# Mutating a minibinder against dUTPase

A lone tryptophan marked the binding site on dUTPase, sitting in a loop among lysines and an arginine. The rest of the site was helical, with a stretch of leucines, valine and tyrosines beside a patch of glutamates.

Target sequence: MDLSKLFDMQRELDERIEKQHPRQPDDRRIYSKLLALLVEIGELANETRCFKFWSNKGPSSKAKILEEGADVLHFLLSIGNEIHVKPSVEIIPITKISLDAQFLALYDQARLANIKEQWEWTFNLYVGLMETLGFTWDEVEAAYMRKNAVNHHRQESGY

Starting minibinder, 89 residues: GLSEEEKRIGANLLVALILAYVGMRRAADDDDDDDDEEYAQAKAQFVSAAKSAYRRFLKDDPAFDEDDFENLDDAEIFAFLQRLFRLLQ

Predicted structure:
């Protein structure tokens, strides 16, 4: 899997964000991106409702789940650019025996995704998660591109 | 710093806190009649995990008071999550 297009799209967006929100000299923005990644994984988990064994309420629509999945990908690509992950990195989808186990494994790696090896494990688990949720990579990529376009419009309007 | 076991326990508590907080925000944004009960459950989960994290990692920190976790606003919750996350690095 070649991620070069997605990394380039995210780099362009991140450069716009940097212009509107310049880093301070002591800014540890990588840690802010890591925490944001963990929050977005939580958003996705909440849309699936897989861990809410006390509730009969089902998961959100596939469209909503896919939209939150694109938000996770946004931060993965942003972090990957920050730590200089090569676009030719081999991606091997990794799945666990249940959605609960998948999200727990994802969190375990994602909190350390500022390290290239852990970033690669996180990405493999993310792709495996999206496949488990019933999405092809083409669908995930298209959702990311739609979200990226929305984010560019937000920056143009002074967001 | 923290041992590997302590980091693992803290990471699990951080996951519980994030899931509960996101659940609180989603229930607050949804105007459905069932949202008051869902909000209360998410908040109870957040407070329980926050007190556990406090007692394990933050009980000697004067910036935090165990009795305050039931009344944190969003900015205070985010600051608490950031503090816990930094401890685990």
């Amino acid at each position: 899997m070649d991620l070069s297009k997605l990394f380039d799209m995210q780099r362009e967006l991140d450069e716009r964000i940097e212009k509107q929100h310049p880093r301070q000299p002591d800014d540890r923005r990588i840690y802010s991106k890591l925490l944001a990644l963990l929050v977005e994984i939580g958003e996705l988990a909440n849309e699936t409702r897989c861990f809410k064994f006390w509730s009969n309420k089902g998961p959100s629509s596939k469209a909503k789940i896919l939209e939150e999945g694109a938000d996770v990908l946004h931060f993965l690509l942003s972090i990957g650019n920050e730590i200089h992950v090569k676009p030719s990195v081999e991606i091997i989808p990794i799945t666990k025996i249940s959605l609960d186990a998948q999200f727990l494994a994802l969190y375990d790696q994602a909190r350390l995704a500022n390290i290239k090896e852990q970033w690669e494990w996180t990405f493999n688990l993310y792709v495996g998660l999206m496949e488990t949720l019933g999405f092809t990579w083409d669908e995930v990529e298209a959702a990311y591109m739609r979200k990226n376009a929305v984010n560019h419009h937000r920056q143009e309007s002074g967001y | 710093g923290l041992s590997e076991e302590e980091k693992r326990i803290g990471a699990n508590l951080l996951v519980a806190l994030i899931l509960a907080y996101v659940g609180m925000r989603r229930a607050a944004d949804d105007d459905d009649d069932d949202d008051d009960e869902e909000y209360a459950q998410a908040k109870a989960q957040f407070v329980s995990a926050a007190k556990s994290a406090y007692r394990r990692f933050l009980k000697d920190d004067p910036a935090f008071d165990e009795d305050d976790f039931e009344n944190l606003d969003d900015a205070e919750i985010f600051a608490f999550l950031q503090r816990l996350f930094r401890l685990l690095q």

All structures and binding outcomes here were computer predictions, not measurements.

At the start, the binder's first helix laid Ala11, Val15, Ile18, Leu19 and Val22 against the target and pointed Arg25 and Arg26 at the glutamates. Its second helix reached the loop through Glu38, and its third contributed Gln82 and Phe85. A script chose the mutations, and each candidate was built on and compared with the working design, meaning the best so far.

1. The Gln45→Trp/Leu88→Asp variant was predicted to bind the target worse. Binder Gln45 had only grazed target Trp54, as Leu88 had target Arg111. The candidate had no reliable pose, so it was unclear whether the added bulk or the new charge was responsible.

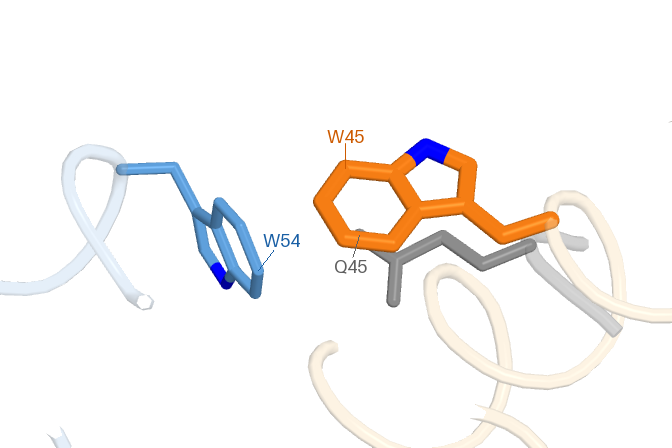
Gln45→Trp beside target Trp54, with the old side chain in gray, the new one in orange and the target in blue. These views use one predicted model apiece and draw its polar contacts as dashes; only those that persist from model to model count as bonds in the text.

2. Modeling suggested that, upon Leu19→Phe/Phe85→Arg, the binder lost much of its affinity. Leu19 had rested on target Gly42 and Phe51, and Phe85 on target Tyr31, Leu34, Leu38 and Arg111. Crowding at the first site or a positive charge among leucines at the second could have been to blame, but no dependable complex emerged.

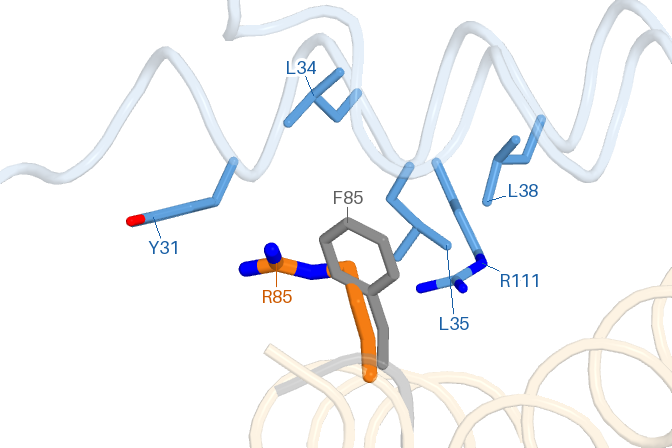
Phe85→Arg, laid onto the earlier design's pose, with target Tyr31, Leu34, Leu35, Leu38 and Arg111.

3. Predicted binding after Glu38→Gln was far worse than that of the working design. Binder Glu38 had formed salt bridges with target Arg49 and Lys52, and the candidate could not be placed with confidence. Glutamine has nearly the same shape as glutamate, which pointed to the missing charge.

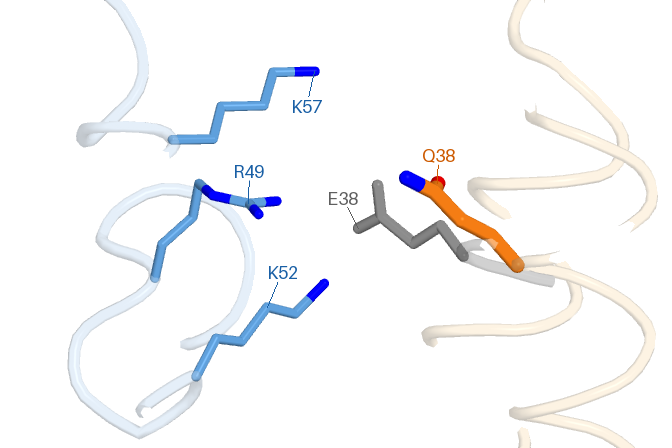
Glu38→Gln with target Arg49, Lys52 and Lys57.

4. For Arg26→Lys/Gln41→Leu, the computed verdict on binding was favorable. Lys26 kept the arginine's contact with target Asn46 and its salt bridge to Glu47, gave up those to Glu43 and Glu68, and no longer sat close to the like charge of target Lys64. Leu41 settled against target Trp54, which glutamine had only brushed, and binder Asp32 gained a salt bridge to target Lys57. Less repulsion or better cover for the tryptophan could have explained the gain, and both mutations were carried forward.

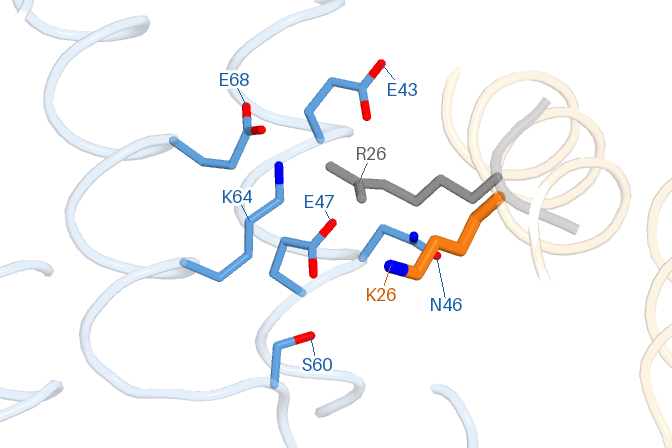
Arg26→Lys with target Glu43, Asn46, Glu47, Lys64 and Glu68.

5. When Leu19→Phe went into the binder, predicted affinity fell sharply. Leucine had lain against target Phe51, whereas phenylalanine gave no credible pose, perhaps because its rigid ring did not fit. This mutation alone could therefore have accounted for candidate 2.

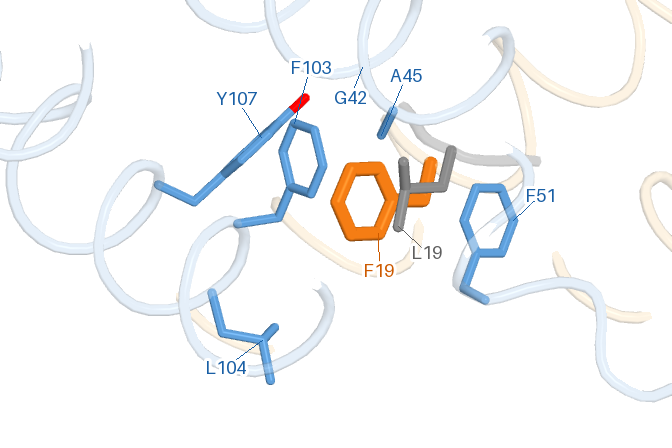
Leu19→Phe with target Gly42, Ala45, Phe51, Phe103, Leu104 and Tyr107.

6. With Leu14→Met/Ile18→Leu in the binder, the complex was expected to be less stable. Position 14 traded a glancing contact with target Leu38 for one with Leu35, while Leu18 met target Leu38 as isoleucine had. Binder Leu19 even gained a backbone hydrogen bond to target Asn46, and binder Gln45 leaned on target Trp54, so the contacts did not explain the loss.

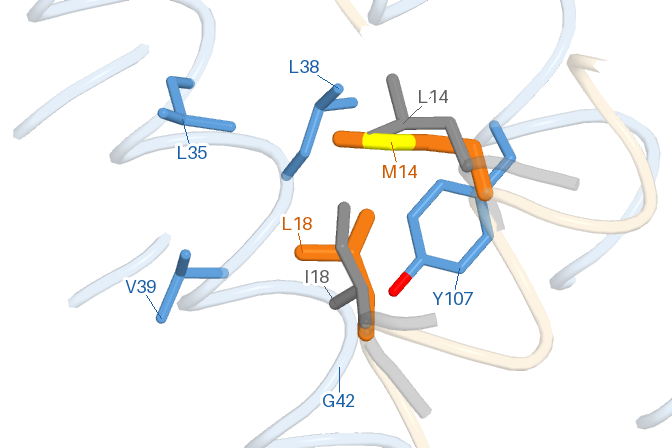
Ile18→Leu and Leu14→Met with target Leu35, Leu38, Val39, Gly42 and Tyr107.

7. The Glu38→Gln variant of the updated working design was predicted to bind far worse. Glutamate had been paired with target Arg49, and glutamine again left the pose uncertain. The same result in a second background strengthened the case for a negative charge facing this basic loop.

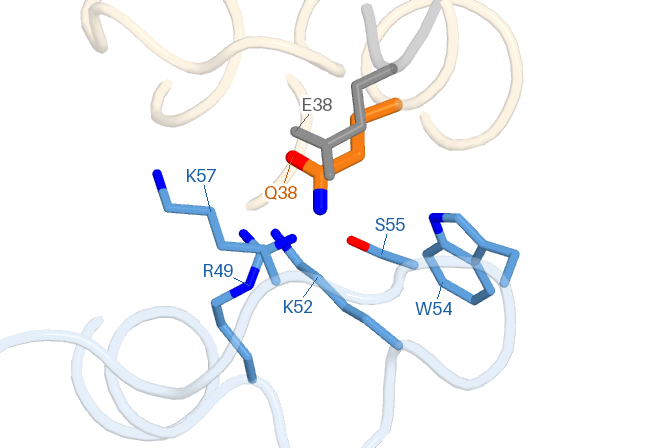
Glu38→Gln with target Arg49, Lys52, Trp54, Ser55 and Lys57.

8. Modeling suggested that, upon Ala42→Asp/Arg86→Met, the binder gained affinity. Neither original residue had made lasting contact. Now Asp42 formed a salt bridge with target Lys52, and Met86 laid its flexible, nonpolar side chain on target Tyr31. Either could have supplied the benefit, and both joined the working design.

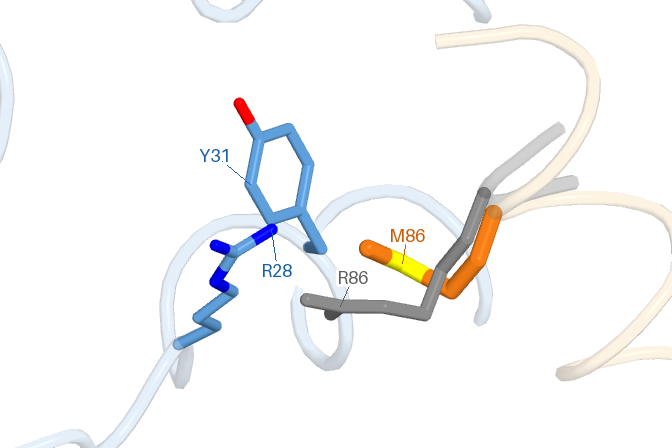
Arg86→Met with target Arg28 and Tyr31.

9. Computed binding after Asp30→Ile/Phe85→His was on par with that of the working design. Position 30 lost a faint contact with target Lys57, and His85 only skimmed the target residues that phenylalanine had pressed against: Tyr31, Leu34, Leu35, Leu38 and Arg111. Binder Glu38 also lost its bridge to target Lys52. A new hydrogen bond from binder Gln89 to the backbone of target Arg111 may have compensated. Neither mutation was kept.

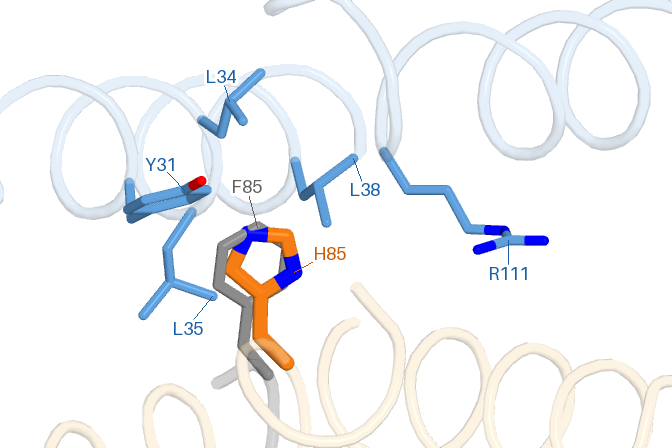
Phe85→His with target Tyr31, Leu34, Leu35, Leu38 and Arg111.

10. For Phe78→Trp, the predicted effect on binding was favorable. Phenylalanine had covered target Leu35, and the larger indole reached target Val39 as well, probably burying more of this nonpolar surface. Elsewhere, binder Glu38 exchanged its bridge to target Lys52 for a hydrogen bond to Ser55. Trp78 entered the working design.

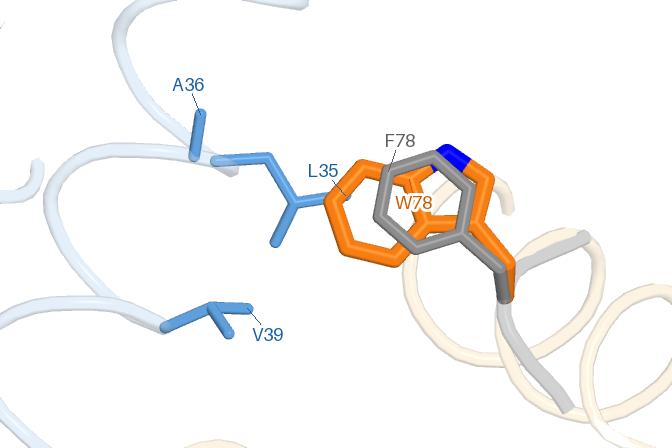
Phe78→Trp with target Leu35, Ala36 and Val39.

11. When Val15→Ile/Glu38→Asp went into the binder, modeled affinity fell. Ile15 stayed on target Tyr107, and Asp38 kept the salt bridge to target Arg49 but hydrogen-bonded to Trp54 in place of Ser55. The shorter acid may have met the loop at a poorer angle, though its effect was not isolated.

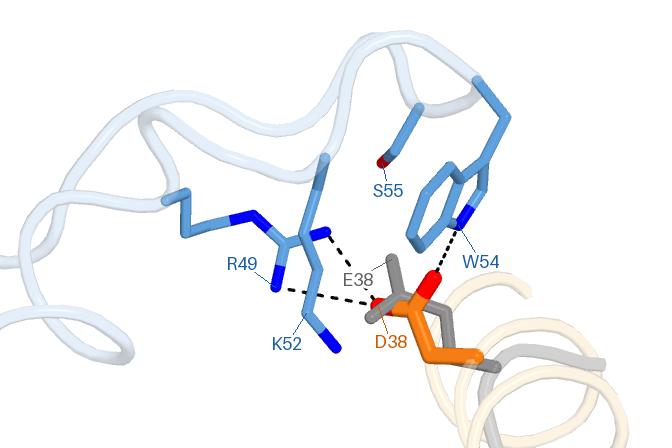
Glu38→Asp with target Arg49, Lys52, Trp54 and Ser55.

12. The Val15→Ile/Phe85→Leu variant was predicted to bind about as well. Ile15 touched target Leu104 in addition to Tyr107, while Leu85 lost target Tyr31 but held the leucines and Arg111. Several nearby contacts also shifted. A ring thus seemed dispensable at position 85, and the tolerance of Ile15 here cast suspicion on Asp38 in candidate 11. The working design stayed as it was.

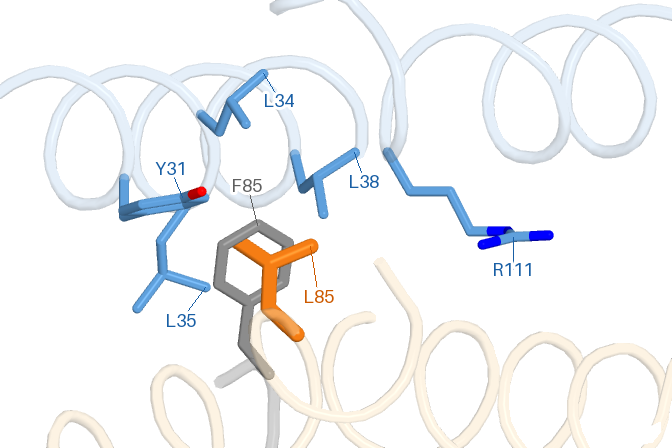
Phe85→Leu with target Tyr31, Leu34, Leu35, Leu38 and Arg111.

13. Once the binder acquired Ala11→Gln/Gln89→Phe, the complex was expected to be far less stable. Ala11 had sat against target Arg111, and Gln89 against target Tyr31. Both replacements added bulk, but without a trustworthy pose, crowding remained a guess.

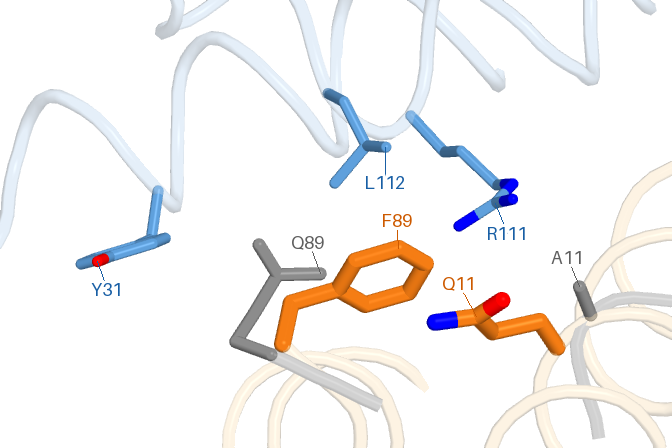
Gln89→Phe and Ala11→Gln with target Tyr31, Arg111 and Leu112.

14. Modeling suggested that Val15→Met/Gln89→Asn cost the binder a great deal of affinity. Met15 added target Leu104 to valine's contact with Tyr107. Where glutamine had rested on target Tyr31, the shorter Asn89 merely brushed it, along with Arg111 and Leu112. Binder Val22 came off target Gly42, but binder Leu19 and Glu38 gained contacts, leaving the size of the drop unexplained.

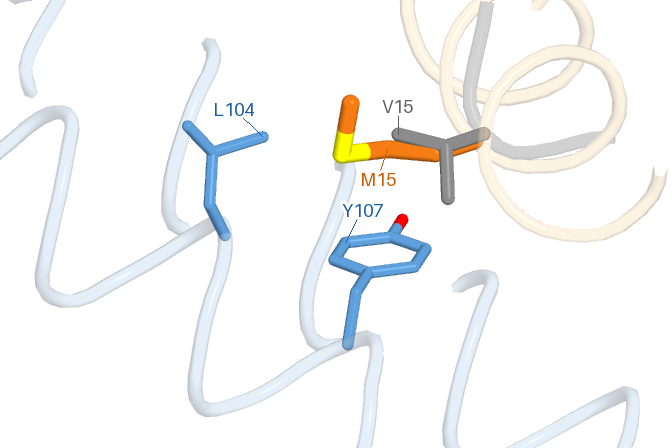
Val15→Met with target Leu104 and Tyr107.

15. Predicted binding after Val15→Tyr/Val22→Arg was far below that of the working design. Tyr15 remained on target Tyr107 and added hydrogen bonds to the backbone there and at Asp108. Val22 had fitted against target Gly42, Glu43 and Asn46, whereas Arg22 lay on target Val39 and bridged to Glu43, which lost its pairing with binder Arg25. The new salt bridge apparently just replaced an old one, and both larger residues may have spoiled a close fit.

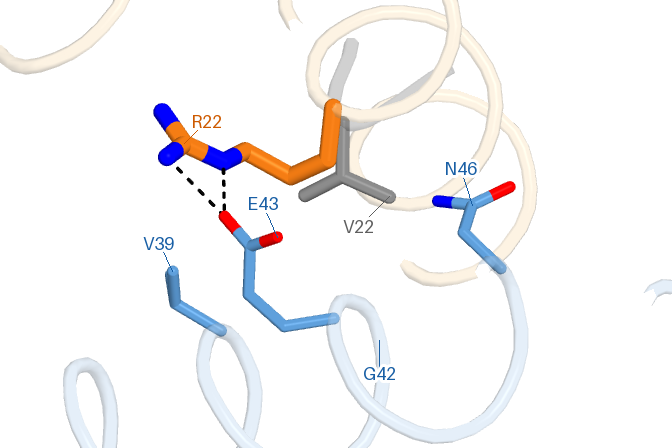
Val22→Arg with target Val39, Gly42, Glu43 and Asn46.

16. For Val15→Ile/Trp78→Asn, the computed verdict on binding was strongly unfavorable. The binder shifted: position 78 let go of target Leu35 and Val39, position 15 left target Tyr107, and binder Val22, Asp32 and Phe85 also lost contacts. Since Ile15 had been tolerated in candidate 12, the small, polar asparagine was the likelier cause.

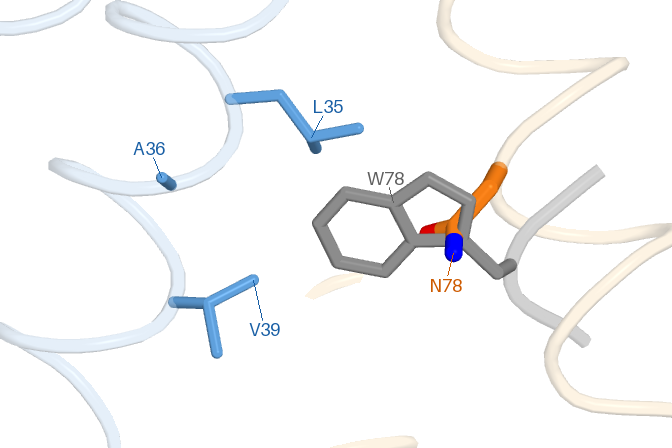
Trp78→Asn with target Leu35, Ala36 and Val39.

17. When Arg25→Pro went into the binder, predicted affinity fell. The salt bridge to target Glu43 vanished, as did those from binder Lys26 to target Glu47 and from binder Asp32 to target Lys57. Proline cannot donate a backbone hydrogen bond, so it may have disturbed the helix as well as removing a charge.

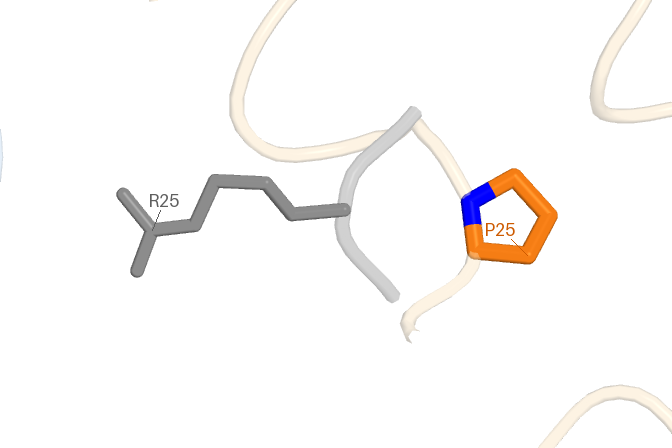
Arg25→Pro, with the old binder laid onto the new pose and no target residue near enough to draw.

18. With Ile18→Val/Trp78→Glu in the binder, the complex was expected to be much less stable. Ile18 had covered target Leu38 and Val39, and Trp78 target Leu35 and Val39. No convincing pose remained, plausibly because the pair withdrew nonpolar bulk from one shared patch and offered it a charge instead.

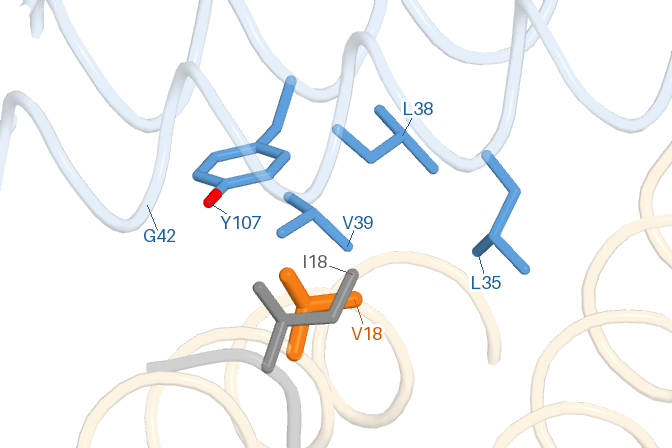
Ile18→Val with target Leu35, Leu38, Val39, Gly42 and Tyr107.

The best design overall was candidate 10, which carried Arg26→Lys/Gln41→Leu/Ala42→Asp/Phe78→Trp/Arg86→Met. It was predicted to bind far better than the start, and its interface was modeled with confidence.

Final sequence: GLSEEEKRIGANLLVALILAYVGMRKAADDDDDDDDEEYALDKAQFVSAAKSAYRRFLKDDPAFDEDDFENLDDAEIWAFLQRLFMLLQ

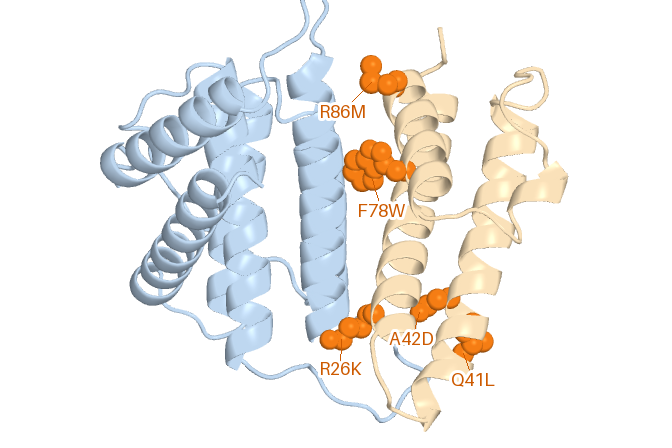
The whole final complex, with the target in pale blue, the binder in pale orange and the side chains that differ from the start as orange spheres.

Along the binder's first helix, the predictions favored modest nonpolar side chains: Ala11 on target Arg111, Val15 on Tyr107, Ile18 on Leu38 and Val39, Leu19 on Phe51, and Val22 over Gly42. Positive charges followed, with Arg25 and Lys26 facing target Glu43 and Glu47.

At the target's basic loop they favored acids, above all binder Glu38 against target Arg49, accompanied by Asp42 against target Lys52 and by Asp32 and Asp35 against target Lys57. Binder Leu41 gave target Trp54 a nonpolar partner. On the third helix they favored a large aromatic, Trp78, over target Leu35 and Val39, with Met86 on target Tyr31. Binder position 85 was more forgiving, accepting leucine or histidine alongside other mutations.

The predictions argued most directly against neutralizing binder Glu38, enlarging Leu19 to phenylalanine or putting proline at 25. Less directly, since the evidence came from paired mutations, they also disfavored polar or charged residues at 78 and much larger side chains at 11, 15 and 22.